Tuning a minibinder against translation initiation factor IF-3

The target is translation initiation factor IF-3 from an uncultured Oscillibacter species, possibly just one domain of it.

Target sequence: MNYGKFRFEQSKREKEARKNQHVVEIKEIRMSPGIDIGDFNTKLKNAQKFIAEGNRVKVSVRFRGREMAHTDIGRTLLKRFAEQCAETAALDKDAKLEGRMMSIFLSPKTGK

Starting binder: SDDAELAYLEFMLARVREMKARVRRRLARHASEEDEEELDDLDYLEYMLERLIRIFRQARAQQ

In silico complex, binder last:
Amino acid sequence: MNYGKFRFEQSKREKEARKNQHVVEIKEIRMSPGIDIGDFNTKLKNAQKFIAEGNRVKVSVRFRGREMAHTDIGRTLLKRFAEQCAETAALDKDAKLEGRMMSIFLSPKTGK
Amino acid sequence: SDDAELAYLEFMLARVREMKARVRRRLARHASEEDEEELDDLDYLEYMLERLIRIFRQARAQQ
């Protein structure tokens, strides 16, 4: 028996089974801390569309270089983004900085 | 509240502009690579704050 091939096929089957469990996809939306208002509004509309389709949305601000000294800008941006989605989405996690990326997660609100 | 947040952002912008003025005065007296880098950072912070303020003002205006 080819043990390497067997382990590879078993790993592949496990990945396909997880895929078939109907895991809700997490759509990602990324911004810079200096985002323009037009681009902000476009990304906001995209997030609202994904939420309306039943997806969770990860909204992130990526900091580069000296921007890391001003992460409160990104936190304020993400707070505003979440507020503008609040009619249809719940904030799952507060803004968390991991490396150079600050992220929040938005989930569709469950209707009755 | 939105009013309180916008007031804070405008206060921070004013402080950044004052800090830029101080760094410019130092540079006028003595060349400094560190001061040039600080001014560049403050310029970018100002740029980010101005755009953030516009985003907050957009919701207040309600078109």

Every structure and every effect on binding described here comes from a computer prediction, not a measurement.

1. The first mutant pairs Glu5→His with Asp41→Leu. In the starting binder, Glu5 on the first helix forms a salt bridge with the target's Lys79, while Asp41 on the second lies against the target's Arg66 and His70, hydrogen bonding to the histidine. Together the mutations are predicted to weaken binding sharply. The binder shifts to another pose, where neither new residue holds a lasting contact. Losing two acids that face basic residues may be the cause, though their shares can't be separated.

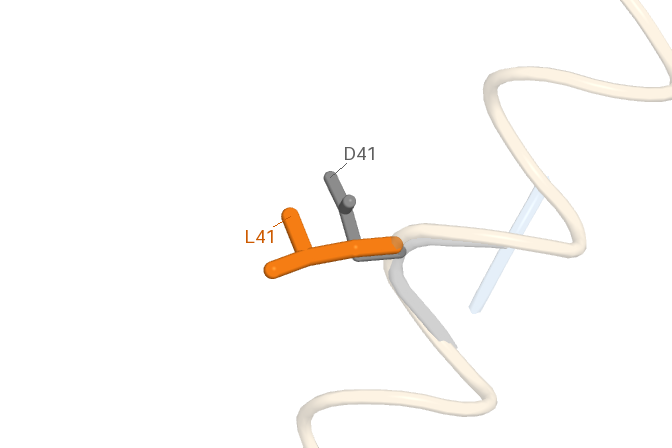
Asp41→Leu, with the old binder laid onto the new pose, the old side chain gray and the new one orange; target residues, blue in these close-ups, are too distant to appear. Dashes in these pictures mark polar contacts in a single prediction; the description keeps to bonds found in a majority of the models.

2. Back on the starting design, Glu5→Gln comes with Ile55→Met. The first removes the charge facing the target's Lys79, and the second replaces a branched side chain resting on the target's Ile37 and Phe40. The result is a large predicted loss. The binder has no reliable placement, and either the missing salt bridge or a poorer hydrophobic fit could be responsible.

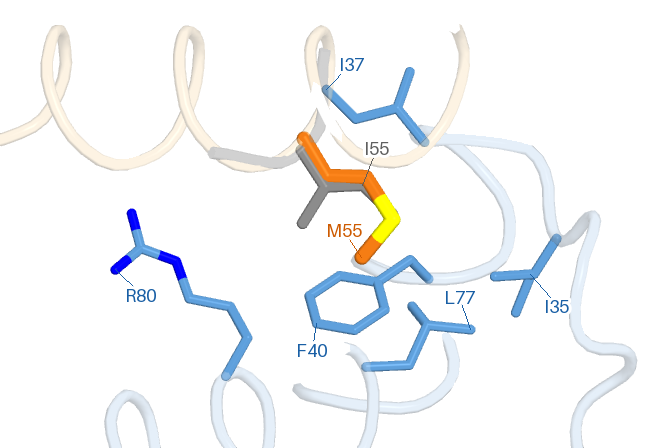
Ile55→Met, laid onto the earlier pose, with the target's Ile35, Ile37, Phe40, Leu77 and Arg80.

3. Glu5→Arg, on its own, reverses the charge that pairs with the target's Lys79. Predicted affinity falls steeply, and the docking becomes uncertain. An arginine would put like charges side by side, which suggests that the acid helps hold the first helix on the target.

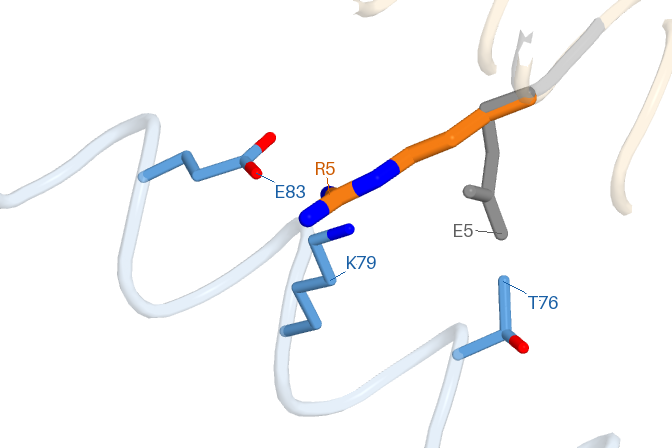
Glu5→Arg, laid onto the earlier pose, with the target's Thr76, Lys79 and Glu83.

4. Asp40→Trp puts a large aromatic ring on the second helix, where the aspartate only grazes the target's Arg66. This is predicted to diminish binding greatly, and no convincing pose emerges. So light a contact hardly explains it, although an acid may suit the nearby arginine better than a bulky ring does.

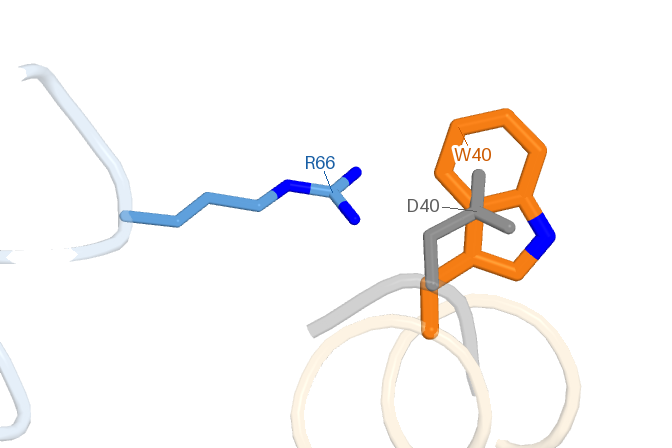
Asp40→Trp beside the target's Arg66.

5. Phe56→Lys changes a second-helix residue that leans on the target's Thr76 and Arg80, with a backbone-mediated hydrogen bond to the latter. Predicted binding drops a long way. The binder docks differently, and the lysine finds no consistent partner. It probably can't replace the ring's broad nonpolar surface, and it brings a positive charge toward Arg80.

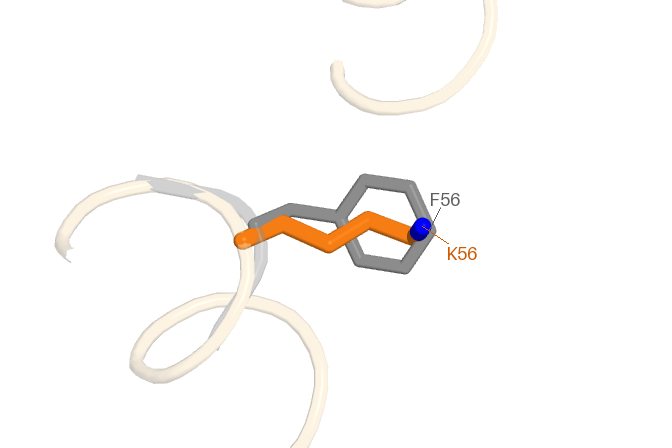
Phe56→Lys, with the old binder laid onto the new pose and no target residue near enough to draw.

6. Tyr44→Arg replaces a second-helix ring that sits against the target's Glu67 and hydrogen bonds to it. Predicted affinity is essentially unchanged, so the starting design stays in place. The arginine forms no salt bridge with Glu67 and only brushes the target's Arg66. Apparently the interface can do without this tyrosine's contacts.

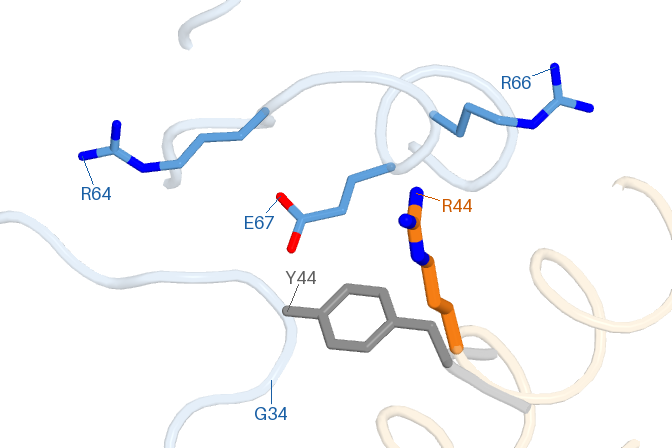
Tyr44→Arg with the target's Gly34, Arg64, Arg66 and Glu67.

7. Asp2→Leu alters the start of the first helix, where the aspartate forms a salt bridge with the target's Arg80 but also sits near the target's Glu83. The mutation is predicted to boost binding substantially, making this the best design so far. Leu2 nestles against Arg80, and the binder's Glu5 picks up a salt bridge to that arginine. The binder's Tyr44 and Arg54 also gain contacts, with the target's Arg66 and Ile37 respectively. Leucine likely removes one repulsion with Glu83 and adds nonpolar packing, while Glu5 takes over the charge pairing.

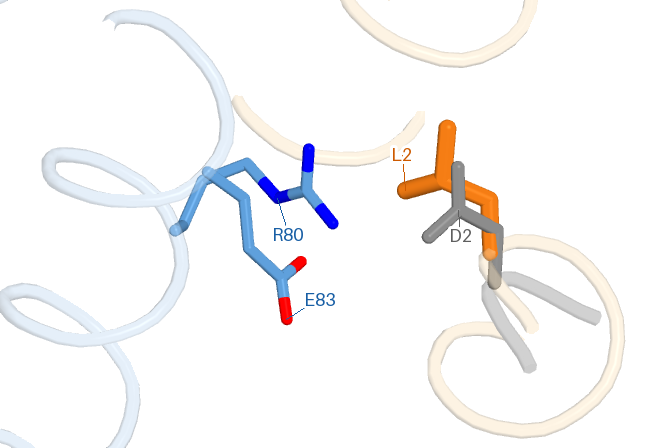
Asp2→Leu with the target's Arg80 and Glu83.

8. With Leu2 carried forward, Tyr44→Phe is combined with Leu52→Tyr. Tyr44 touches the target's Arg66 and Glu67, hydrogen bonding to the glutamate, and Leu52 fits against the target's Ile73, Thr76 and Leu77. A heavy predicted loss follows, with no dependable pose. Since position 44 tolerated arginine, crowding by the larger, more polar Tyr52 is a plausible culprit, but neither mutation is tested alone.

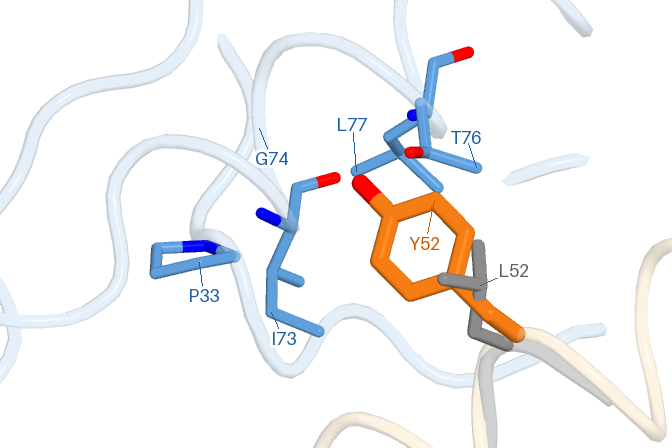
Leu52→Tyr, laid onto the earlier pose, with the target's Pro33, Ile73, Gly74, Thr76 and Leu77.

9. Leu45→Met and Phe56→Trp swap two hydrophobic residues on the second helix. Leu45 contacts the target's His70 and Ile73, and Phe56 covers the target's Thr76 and Arg80. The pair is predicted to weaken binding considerably. Trp56 keeps both partners, but Met45 retains only His70, and the binder's Arg54 loses the target's Ile37. Shape seems to matter here as well as greasiness, though either mutation could be at fault.

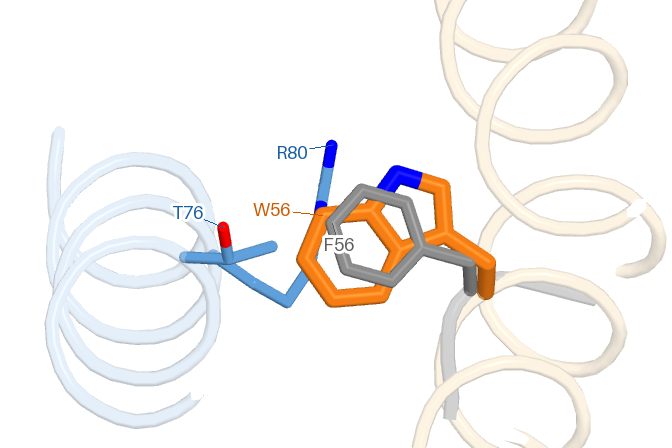
Phe56→Trp with the target's Thr76 and Arg80.

10. This mutant carries Glu5→Leu and Leu45→Lys. In the best design so far, Glu5 bridges the target's Lys79 and Arg80 while lying near its Glu83, and Leu45 rests on the target's His70 and Ile73. Predicted affinity plunges, and the binder has no clear place to sit. Giving up two salt bridges and putting a charge on a nonpolar patch could each contribute.

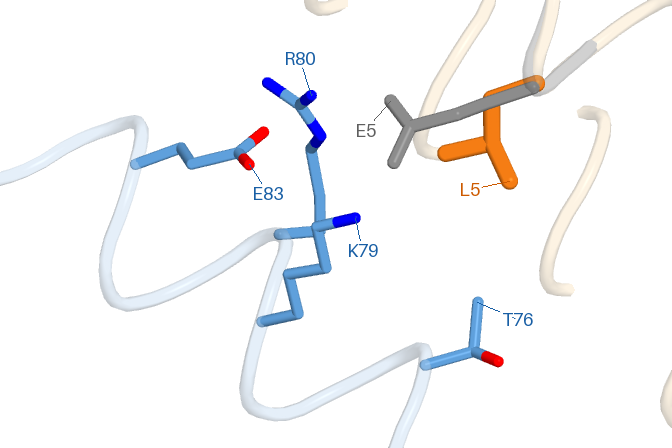
Glu5→Leu, laid onto the earlier pose, with the target's Thr76, Lys79, Arg80 and Glu83.

11. Gln58→Arg falls late in the second helix, where the glutamine touches the target's Ile37 and hydrogen bonds to its Asn41. This is a predicted loss. Arginine still lies against Ile37, but the hydrogen bond is gone, suggesting that the shorter, neutral amide is a better match for Asn41.

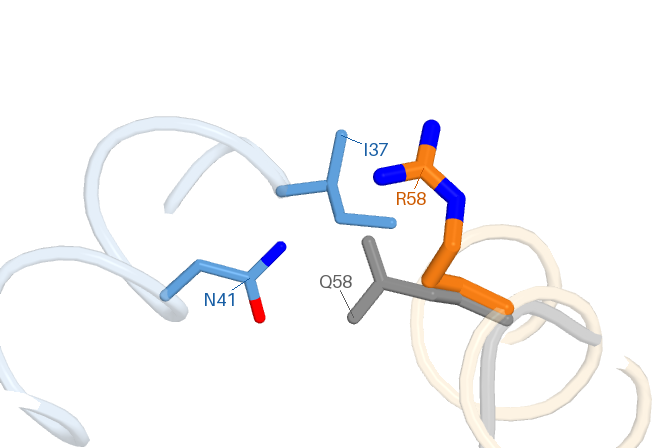
Gln58→Arg with the target's Ile37 and Asn41.

12. Arg51→Tyr replaces a second-helix residue that reaches a target loop, hydrogen bonding to the backbone of Gly34 and lying along Asp36. The swap is predicted to diminish binding severely, leaving the pose in doubt. A stiff, neutral ring probably can't reproduce the way a flexible, positive side chain meets both the backbone and the neighboring acid.

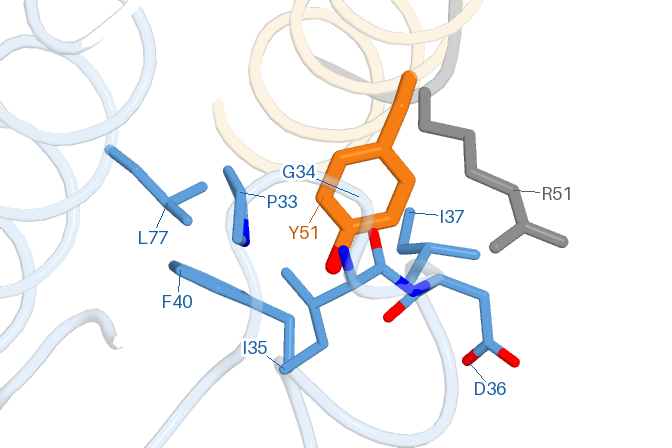
Arg51→Tyr, laid onto the earlier pose, with target residues Pro33 through Ile37, Phe40 and Leu77.

13. Glu5→Ile puts a branched hydrocarbon in place of the acid that pairs with the target's Lys79 and Arg80. The predicted loss is large. The binder adopts another pose, with Ile5 making no persistent contact. Those salt bridges appear to be worth more than any relief from the target's nearby Glu83.

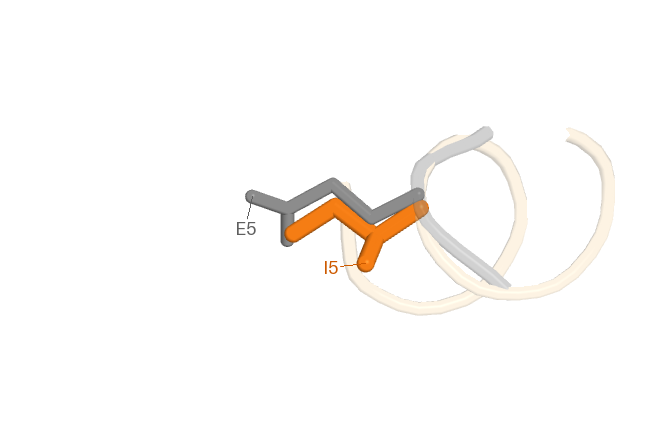
Glu5→Ile, with the old binder laid onto the new pose and no target residue within drawing range.

14. Leu2→Asp restores the original residue, and Ala59→Glu adds an acid near the end of the second helix. Both Leu2 and Ala59 rest against the target's Arg80. Binding is predicted to weaken markedly. Both acids form salt bridges with Arg80, and Glu59 hydrogen bonds to the target's Gln84, but Asp2 is again close to the target's Glu83. The binder's Glu5 loses Arg80, and its Tyr44 loses the target's Arg66. Undoing Leu2 could account for much of this, so the effect of Glu59 itself is unclear.

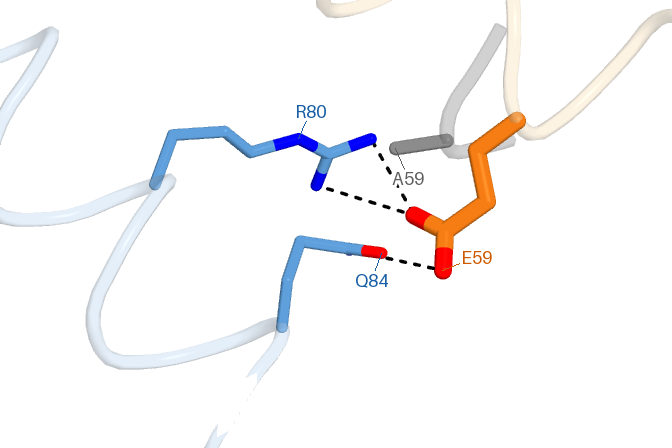
Ala59→Glu with the target's Arg80 and Gln84.

15. Met19→Ala is paired with Tyr44→His. Met19, on the first helix, has no regular contact with the target, while Tyr44 lies against the target's Arg66 and Glu67 and hydrogen bonds to Glu67. The combination is predicted to strengthen binding, and both mutations join Leu2 in the best design so far. His44 preserves the tyrosine's contacts, Ala19 stays off the interface, and the binder's Met48 now reaches Glu67. The smaller ring may let the helix settle closer, but an indirect effect of Ala19 can't be excluded.

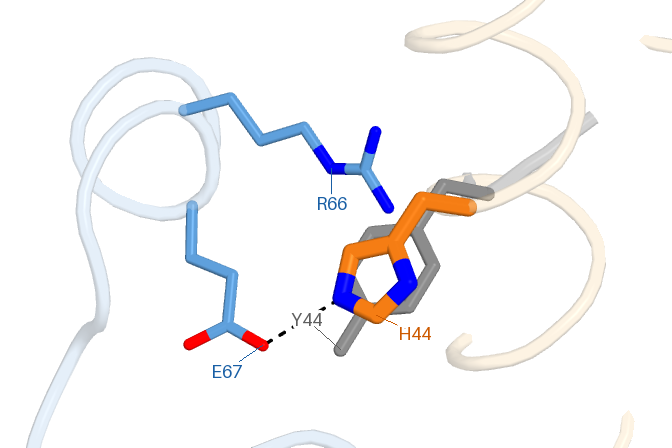
Tyr44→His with the target's Arg66 and Glu67.

16. Phe56→His puts a smaller, polar ring where phenylalanine covers the target's Thr76 and Arg80. Down goes predicted affinity, by a wide margin. His56 keeps Arg80 but misses Thr76, and the binder's Ile55 and Ala59 both lose touch with Arg80. The full nonpolar ring seems to seat this end of the helix.

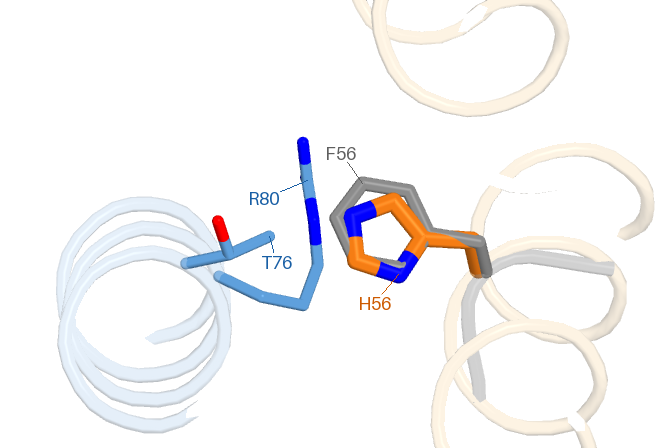
Phe56→His with the target's Thr76 and Arg80.

The best design overall is mutant 15, carrying Asp2→Leu, Met19→Ala and Tyr44→His. It has a confidently modelled interface and is predicted to bind much more strongly than the starting binder.

Final binder: SLDAELAYLEFMLARVREAKARVRRRLARHASEEDEEELDDLDHLEYMLERLIRIFRQARAQQ

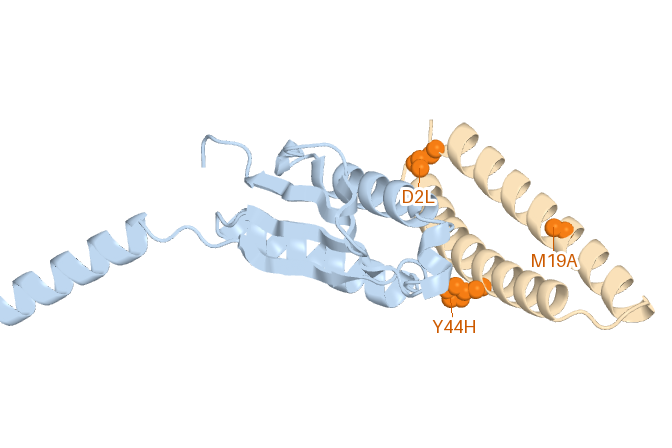
The final complex, with the target pale blue, the binder pale orange and the side chains that differ from the start as orange spheres.

So what does this target want? The predictions favor a nonpolar stripe along the binder's second helix, where Leu45, Met48, Leu49, Leu52, Ile55 and Phe56 cover the target's Pro33, Ile37, Phe40, Ile73, Thr76 and Leu77. Phenylalanine is preferred over lysine or histidine at position 56. Replacements at 45, 52 and 55 also came with predicted losses, though only in double mutants.

Around the target's Lys79 and Arg80, the predictions favor glutamate at binder position 5 and leucine over aspartate at position 2. Along the edges, they favor Arg51 for the target's Gly34 backbone, Gln58 for its Asn41, and aspartates at 40 and 41 for its Arg66 and His70. Position 44 is more forgiving, and the best design uses a histidine that hydrogen bonds to the target's Glu67.

The predictions argue against removing the acid at binder position 5, putting bulky rings at 40 or 51, and making the nonpolar stripe more polar. They also caution against simply adding salt bridges, since ringing the target's Arg80 with acids fares far worse than packing against it and letting Glu5 supply the charge.